The target is the urease accessory protein UreF from Delftia acidovorans.

Target sequence: MADLSIQGLCALLHLASPQLPVGGFSYSQGLEAAIEHGLVTDAGTARTWIADALAHGFARCEAPLWLLLRRAWSAGDEGAVHEWNQWFIASRDSREARAETLQMGWSLHSLLRSVPWGGEAFAPRIAQLGALVEGAGLAYPTAFACACAAVDADEDHALLAYGFAWLENQVAAAIKAVPLGQVAGQSLLLALHPLLEQAVCEARRRASEAPPRLDTMLPQWSVLQARHEHQYSRLFRS

Starting minibinder sequence: MSLLEKAEKFHDEYDDYAETVIARAEMAKKFTRKYGNGDKAKIKMLDEMIKKVKKFRKKVDDKLEELEAQ

In silico complex, binder last:
């Protein structure tokens, strides 16, 4: 594990900042529905919900994909970047989640170009991001991982920064929507720190397997399909 | 809620589900061809999934058209 430089830490804190003008994050949609339906009603149930989302969807799909993207950027492997970018887009749970990651990717690309990020040396990478925007679309983690490739930080610290931004946004949504008091929200976030570390470790294991082991939710499709067919028959009596 | 309104809601919900499942299944086929030594049984299973979902999507579309004509 490489030491994290002061410059690297500053860059990661910048990219993970809630002040970054990239719009929404695709973190709150499941949580808000859970609150609306009475599954999440207090700090305890919010902790369980967010911990489950972190251990499953994030650790088993999003974070391993992020690592694959980060490694592809570091290797200069354009084909792998395009492939994993399309994998991430396809892995979104809804049209809204897919649109959100594409909008956030667009916004981050625009920001990286405008400041500009990484100076003149990074300009070819900004152009590569632009090509994805103009083509099949640019997912937010693809752009974030690219920005981290210009930063003096190893992939574990960079993934931790990405994951912390995700986690903080989940807690912020709970504070607003449950609602929680601010102190309860901060206590919740603090309690989730060890689980974020565990998620980084799990993502590393999955991304390092040959082939990479990603959770696609395909084993559940037959149950969901049968439920829809049953709903059809009940609604239309056929 | 009227039967037409219920049908419209069901159609919208199923359409979103179908798009998601088909997109994931198509990417899983691509992954299997590239990294999973082209496992024919898995690809056939994914093709059958896509086919089943597309067929039912058409059934839902046709039902909504039928109700709209009334």
């Amino acid at each position: 594990m490489a030491d994290l430089s002061i410059q690297g830490l500053c860059a990661l804190l910048h990219l993970a900042s809630p002040q970054l003008p990239v719009g929404g994050f695709s973190y709150s949609q499941g949580l808000e529905a859970a609150i609306e339906h009475g599954l999440v009603t207090d700090a305890g149930t919010a902790r369980t919900w967010i911990a489950d989302a972190l251990a499953h969807g994030f650790a088993r799909c999003e974070a391993p994909l992020w690592l694959l993207l980060r490694r592809a950027w570091s290797a200069g492997d354009e084909g792998a970047v395009h492939e994993w970018n399309q994998w991430f887009i396809a892995s979104r749970d809804s049209r809204e989640a897919r649109a959100e990651t594409l909008q956030m990717g667009w916004s981050l690309h625009s920001l990286l170009r405008s400041v500009p990020w990484g100076g003149e040396a990074f300009a070819p990478r900004i152009a590569q991001l632009g090509a994805l925007v103009e083509g099949a679309g640019l997912a937010y983690p693809t752009a974030f991982a690219c920005a981290c490739a210009a930063v003096d930080a190893d992939e574990d610290h960079a993934l931790l920064a990405y994951g912390f931004a995700w986690l903080e946004n989940q807690v912020a949504a709970a504070i607003k929507a449950v609602p929680l008091g601010q102190v309860a929200g901060q206590s919740l976030l603090l309690a989730l720190h060890p689980l974020l570390e565990q998620a980084v470790c799990e993502a590393r294991r999955r991304a390092s397997e040959a082939p990479p082991r990603l959770d696609t939710m395909l084993p559940q499709w037959s149950v969901l399909q049968a439920r829809h067919e049953h709903q059809y028959s009940r609604l239309f009596r056929s | 809620m009227s039967l037409l309104e219920k049908a419209e809601k069901f159609h919208d919900e199923y359409d979103d589900y179908a798009e998601t499942v088909i997109a994931r299944a198509e990417m899983a086929k691509k992954f299997t061809r590239k990294y999973g030594n082209g496992d024919k049984a898995k690809i056939k299973m994914l093709d059958e999934m896509i086919k089943k979902v597309k067929k039912f999507r058409k059934k839902v579309d046709d039902k909504l058209e039928e109700l709209e004509a009334q």

All structures and outcomes here come from computational prediction, and none has been measured in an assay.

## Mutant 1: Tyr17Phe/Ala28Glu

Tyr17Phe/Ala28Glu, in the binder's first helix, is predicted to strengthen binding. Losing the hydroxyl at position 17 removes hydrogen bonds to the target's Trp221 and Gln225, but the ring stays against Leu224 and His228. Glu28 reaches target Thr216, where alanine made no steady contact. The hydroxyl seems dispensable, although neither substitution can be credited alone. This mutant becomes the incumbent, the design on which further substitutions are made.

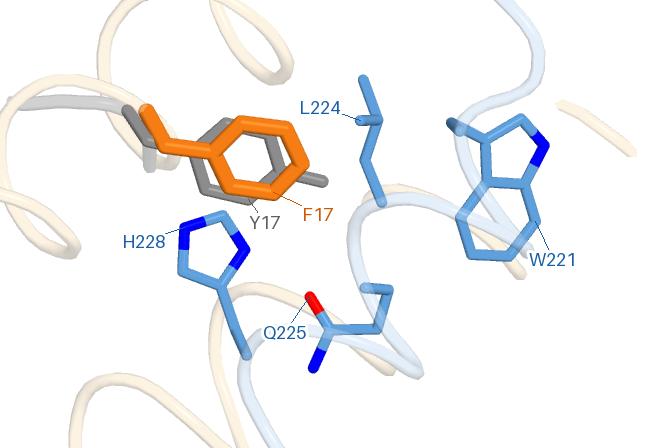
Tyr17Phe, with the old side chain in gray, the new in orange, and target residues Trp221, Leu224, Gln225 and His228 in blue. Only one of the repeated predictions is pictured each time, with dashes for its possible hydrogen bonds; a bond that most other predictions lack is treated as absent in the text.

## Mutant 2: Glu19Trp

With Glu19Trp in the first helix, predicted affinity is lower than the incumbent's. The glutamate only grazes the target's Arg95 and Arg98, whereas the indole rests against Arg98. An acid probably suits these positive charges better than a bulky neutral ring, and Glu19 stays.

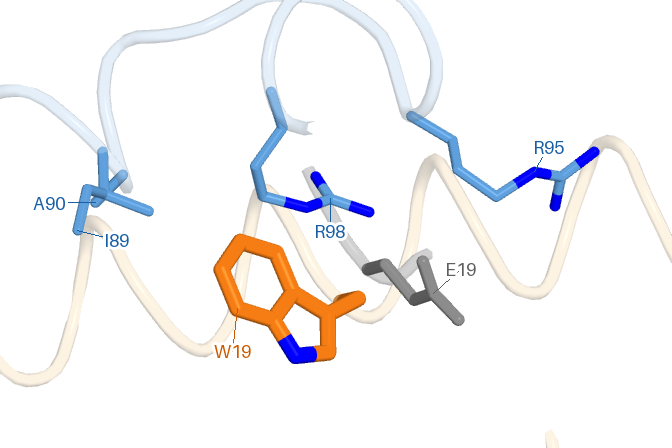
Glu19Trp beside target residues Ile89, Ala90, Arg95 and Arg98.

## Mutant 3: Asp16Asn/Met27Gln

The first-helix pair Asp16Asn/Met27Gln leaves predicted affinity about the same. Asn16 keeps the hydrogen bond to the backbone of target Arg95 and adds one to Glu96. Gln27 retains methionine's contacts with target Trp87 and Ala90 but loses Gln86. A gain and a loss may cancel here, and the incumbent stands.

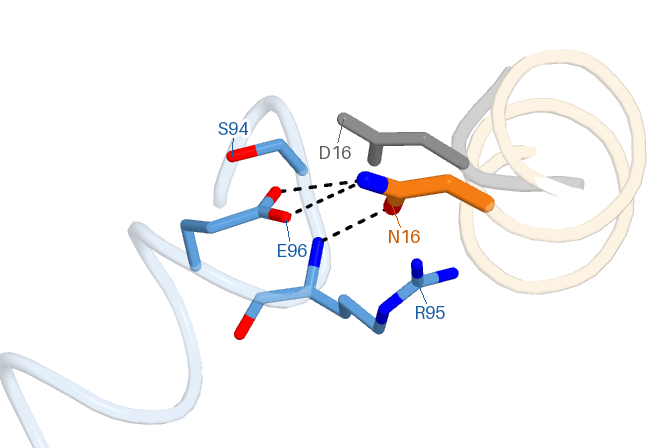
Asp16Asn with target residues Ser94, Arg95 and Glu96.

## Mutant 4: Met27Thr/Lys34His

Met27Thr/Lys34His is expected to be a far weaker binder and is discarded. Thr27 still meets the target's Trp87 and Ala90, but not Gln86. Farther along the first helix, the shorter, largely neutral His34 gives up lysine's salt bridge to target Glu83. Losing that charge pair plausibly contributes, though the two effects are not separated.

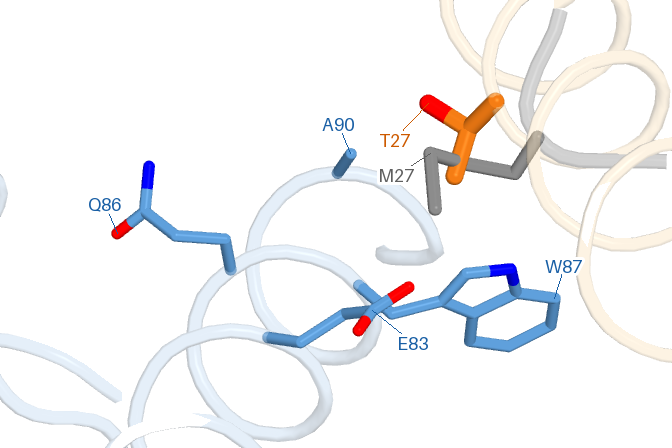
Met27Thr near target residues Glu83, Gln86, Trp87 and Ala90.

## Mutant 5: Asp16Asn

On its own, Asp16Asn gives a better predicted binder, which becomes the incumbent. The amide again bonds to target Glu96 while holding the backbone of Arg95, and binder Asp15 gains a salt bridge to that arginine. A neutral hydrogen-bond donor probably suits Glu96 better than another acid does. The comparison also suggests that Met27Gln offsets this benefit in mutant 3.

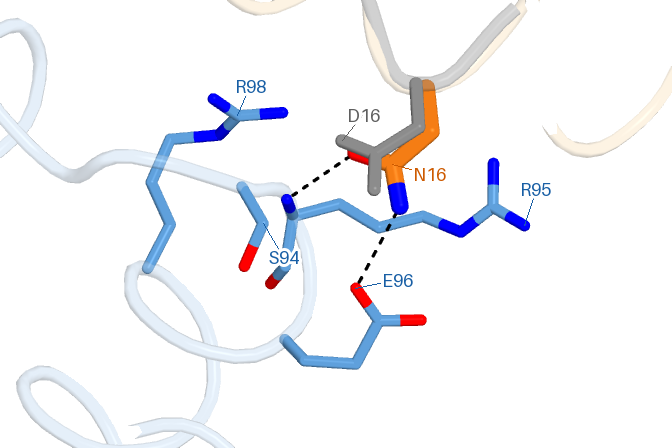
Asp16Asn among target residues Ser94, Arg95, Glu96 and Arg98.

## Mutant 6: Lys63Trp

Lys63Trp, in the second helix, is predicted to weaken binding. Tryptophan keeps lysine's contacts with target Tyr232 and Phe236 and adds Leu235, yet the binder's Leu3 and Ala7 both lose Phe236. The large ring appears to displace existing packing, and the lysine is retained.

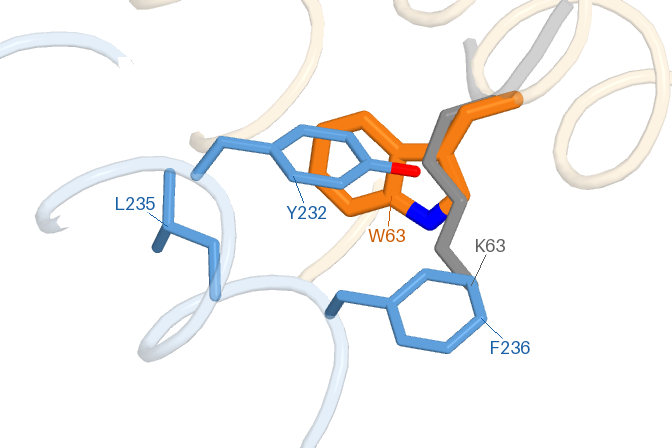
Lys63Trp against target residues Tyr232, Leu235 and Phe236.

## Mutant 7: Asp15Tyr/Asn16Asp

Asp15Tyr/Asn16Asp is much less likely to bind, by the model, and is not adopted. Tyr15 forfeits the salt bridge to target Arg95, while Asp16 trades the hydrogen bond to Glu96 for a salt bridge to Arg98. The reversal undoes the favorable change of mutant 5, and removing the acid at position 15 may add to the cost.

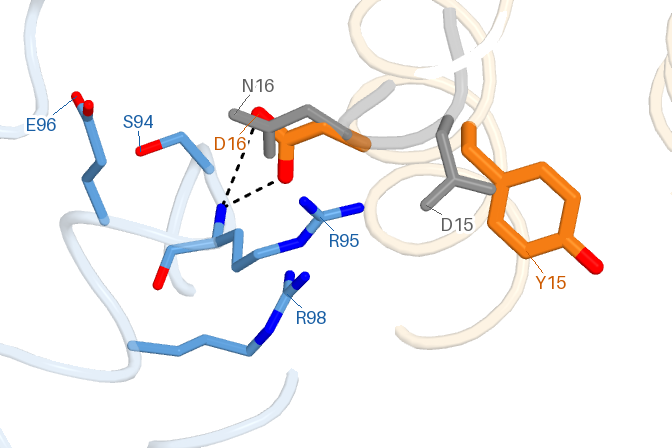
Asp15Tyr and Asn16Asp with target residues Ser94, Arg95, Glu96 and Arg98.

## Mutant 8: Phe10His/Met27His

Predicted affinity is far lower for Phe10His/Met27His. In the incumbent, Phe10 of the first helix nestles among the target's His228, Gln231, Tyr232 and Leu235. His10 bonds to the His228 backbone but loses Gln231, and His27 leaves target Gln86 and Trp87 for Ser91 and Asp93 as the binder shifts. Polar rings may be poor replacements for nonpolar packing at these sites, and neither is kept.

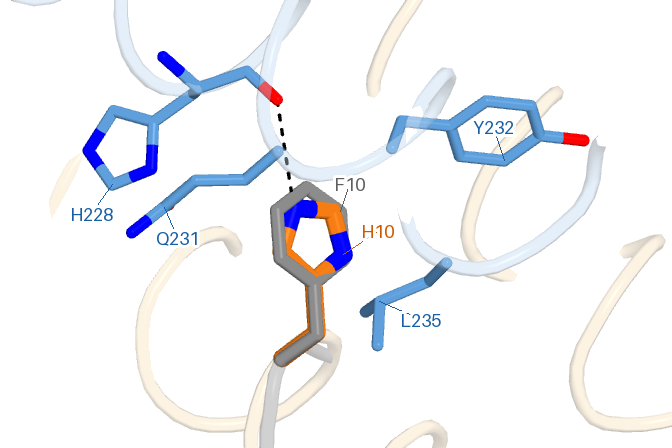
Phe10His, with the old binder overlaid on the new pose, near target His228, Gln231, Tyr232 and Leu235.

## Mutant 9: Tyr35Asp

Tyr35Asp makes a much poorer predicted binder, so the tyrosine remains. Both residues touch target Pro211 from the end of the first helix, and this contact does not explain the drop. A carboxylate may be ill suited to the neighborhood of target Pro211, Trp84 and the acidic Glu83.

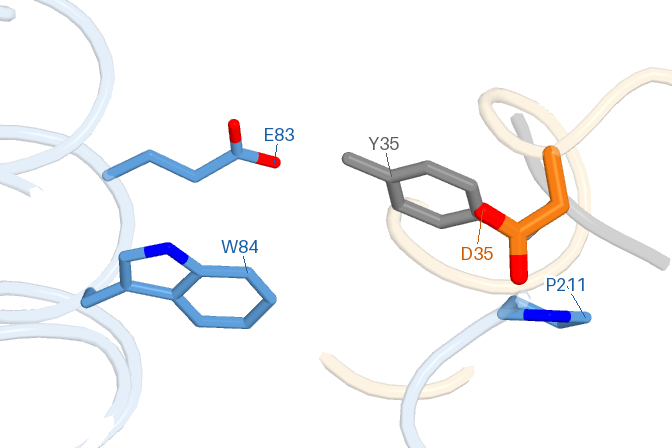
Tyr35Asp beside target residues Glu83, Trp84 and Pro211.

## Mutant 10: Leu67Val

Leu67Val, late in the second helix, has little effect on predicted affinity and is not carried forward. Leucine lies against target Phe236, which the shorter valine scarcely reaches. This peripheral contact seems to contribute little.

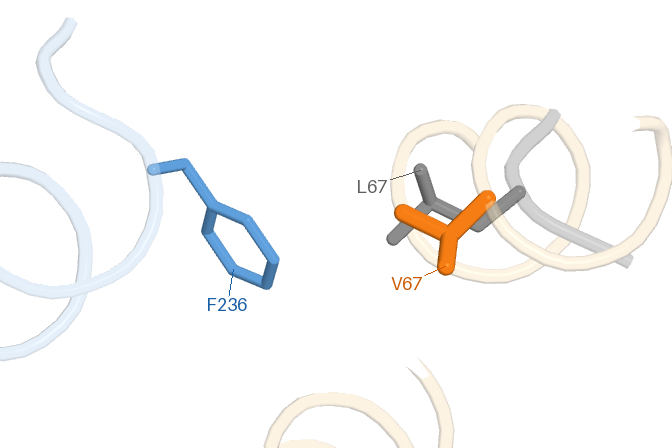
Leu67Val next to target Phe236.

## Mutant 11: Met49Leu

With Met49Leu in the second helix, predicted affinity is essentially unchanged. Leucine meets target Trp221 as methionine does, suggesting that it can fill the same hydrophobic role. The incumbent keeps Met49.

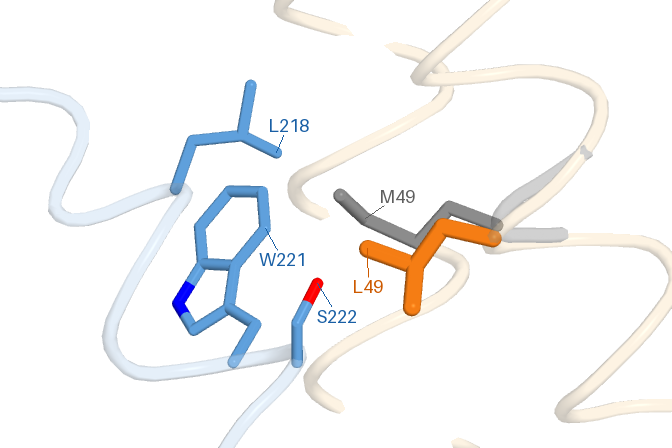
Met49Leu with target residues Leu218, Trp221 and Ser222.

## Mutant 12: Lys6Met/Met49Ile

Lys6Met/Met49Ile is expected to be a weaker binder and is set aside. Position 6, early in the first helix, still touches target Leu235, and position 49 still touches Trp221, so these contacts leave the result unexplained. The lost charge or isoleucine's branching near the backbone could be responsible.

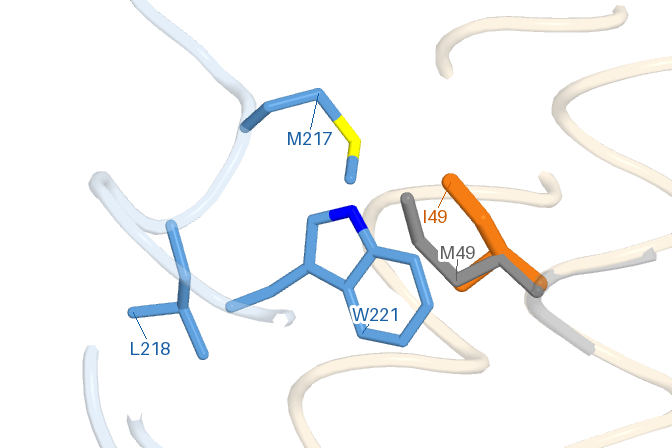
Met49Ile near target residues Met217, Leu218 and Trp221.

## Mutant 13: Phe10Thr/Asn16Trp

Phe10Thr/Asn16Trp is predicted to weaken binding greatly. The small Thr10 only brushes the surface around target Tyr232 and Leu235 that phenylalanine covers. Trp16 leans on target Arg95 but lacks asparagine's hydrogen bonds to that residue and Glu96. Either loss could matter, and the incumbent is unchanged.

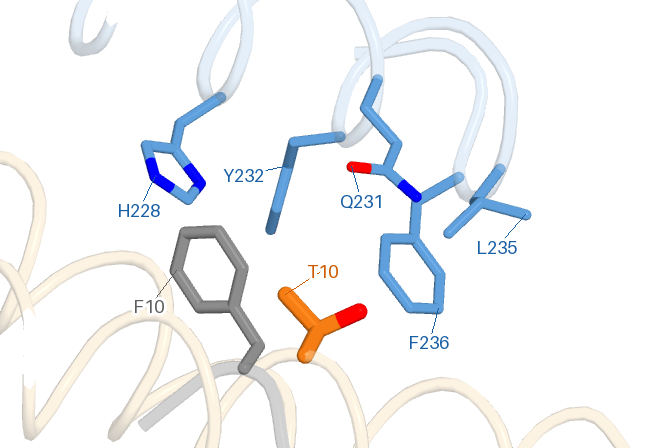
Phe10Thr facing target residues His228, Gln231, Tyr232, Leu235 and Phe236.

## Mutant 14: Thr20Lys/Phe31Trp

By the model, the first-helix mutant Thr20Lys/Phe31Trp is far less likely to bind, and it is dropped. In the incumbent, Thr20 touches target Asp93 and bonds to Arg98, while Phe31 fits among target Trp84, Trp87, Pro211 and Pro212. The mutant cannot be placed reliably, so its contacts are unknown. Repulsion from Arg98 and crowding at position 31 are only possibilities.

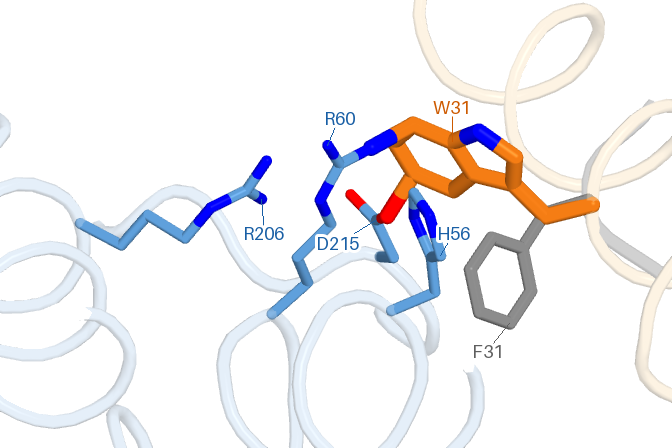
Phe31Trp, with the old binder overlaid on the new pose, and target residues His56, Arg60, Arg206 and Asp215.

## Mutant 15: Phe10Thr/Val53Asn

For Phe10Thr/Val53Asn, predicted affinity is much lower, and the incumbent holds. Asn53, on the second helix, gains a hydrogen bond to target Gln225, but Thr10 contacts only Leu235 and Phe236, abandoning His228, Gln231 and Tyr232. Every mutant lacking Phe10 fares badly, which points to the ring's importance, although each carries a second substitution.

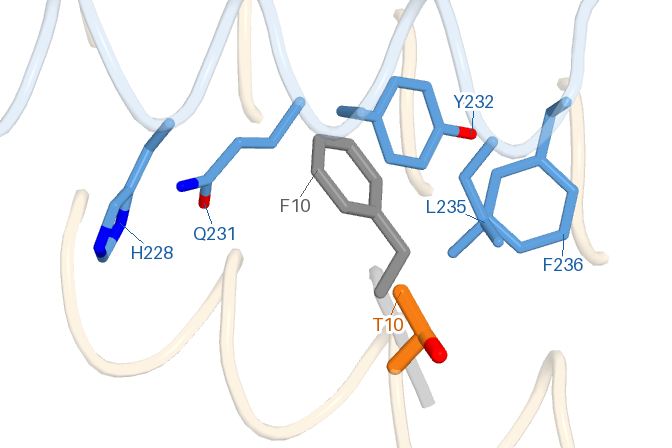
Phe10Thr alongside target residues His228, Gln231, Tyr232, Leu235 and Phe236.

## Mutant 16: Met49Trp/Leu67Trp

Met49Trp/Leu67Trp is a far poorer predicted binder and is not retained. Trp49 extends from target Trp221 to Ser222 and Gln225, and Trp67 stays on Phe236. Meanwhile the binder's Leu3 and Lys6 lose target Leu235, and Leu3 also loses Phe236. As with Lys63Trp, bulk on the second helix may push the start of the first away.

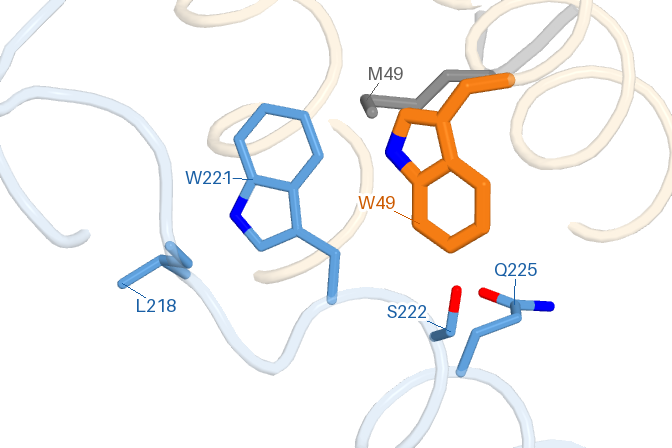
Met49Trp among target residues Leu218, Trp221, Ser222 and Gln225.

## Mutant 17: Tyr14Thr/Glu19Gln

Tyr14Thr/Glu19Gln sharply lowers predicted affinity. Tyr14, in the first helix, bonds to target Gln225 and lies against His228, whereas threonine hardly reaches this surface. Neutral Gln19 loses the salt bridge that Glu19 makes to target Arg98 in the incumbent. Both losses plausibly count, and neither substitution is kept.

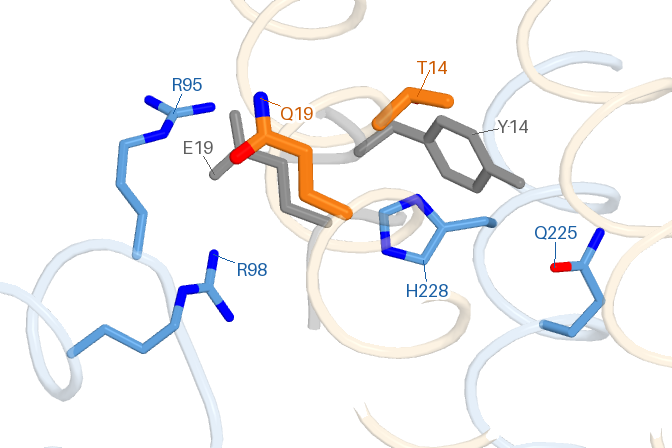
Tyr14Thr and Glu19Gln with target residues Arg95, Arg98, Gln225 and His228.

## Mutant 18: Arg24Gln/Ala69Ser

Arg24Gln/Ala69Ser is expected to be a stronger binder and becomes the incumbent. In the first helix, Gln24 surrenders arginine's salt bridge to target Asp93 but keeps the hydrogen bonds to the Ser91 and Arg92 backbone. It adds bonds to target Thr216 and the Met217 backbone, and touches Leu218. Ser69, at the end of the second helix, makes no steady target contact, and neither does the alanine it replaces. The amide's bridging of two target segments is thus the likelier cause, though it is not tested alone.

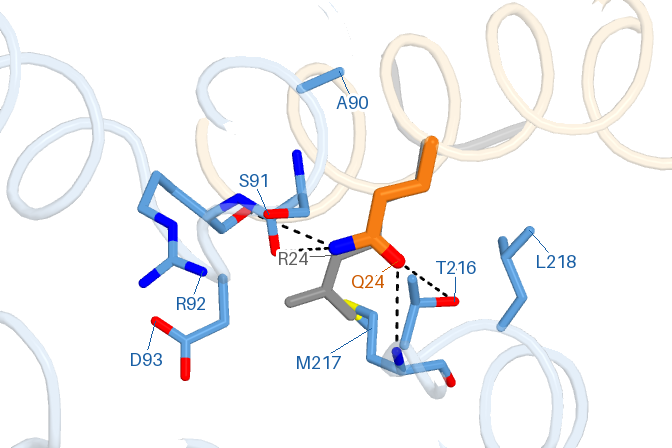
Arg24Gln with target residues Ser91, Arg92, Asp93, Thr216, Met217 and Leu218.

## The resulting design

The best design is mutant 18, which carries Asp16Asn/Tyr17Phe/Arg24Gln/Ala28Glu/Ala69Ser relative to the start. Its predicted affinity is far higher than the starting design's, and its interface is modelled with confidence.

Final sequence: MSLLEKAEKFHDEYDNFAETVIAQAEMEKKFTRKYGNGDKAKIKMLDEMIKKVKKFRKKVDDKLEELESQ

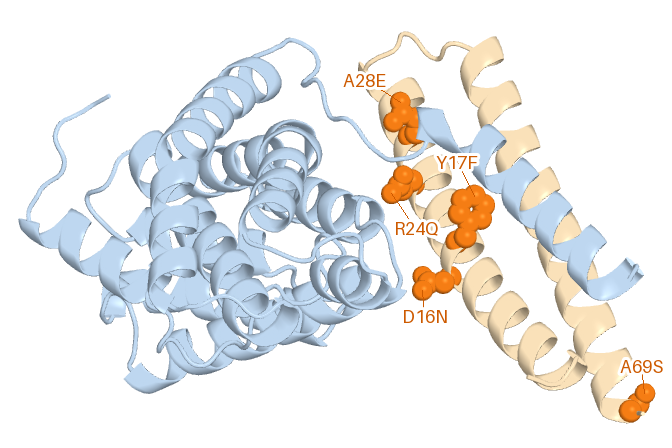
The final complex, with the target in pale blue, the binder in pale orange and the side chains that differ from the start as orange spheres.

Against UreF, the predictions favor a long first helix with aromatic anchors. The binder's Phe10, Tyr14 and Phe17 cover the target helix from Leu224 to Leu235, while Met27, Phe31 and Tyr35 cover the patch around Trp87 and Pro211. Between these anchors, the favored residues are polar: acids at binder positions 15 and 19 for target Arg95 and Arg98, an amide at 16 for Glu96, and probably another at 24 to link the segments around Ser91 and Thr216. A lysine at 34 complements target Glu83. Many of these preferences are inferred from paired substitutions, with those at 16, 19 and 35 supported by single ones.

On the second helix, the predictions favor moderate size, accepting methionine or leucine at 49 and leucine or valine at 67. They disfavor adding tryptophan at the sites tried, replacing the aromatic anchors with small or charged residues, and removing the charges that face the target's Arg95, Arg98 and Glu83.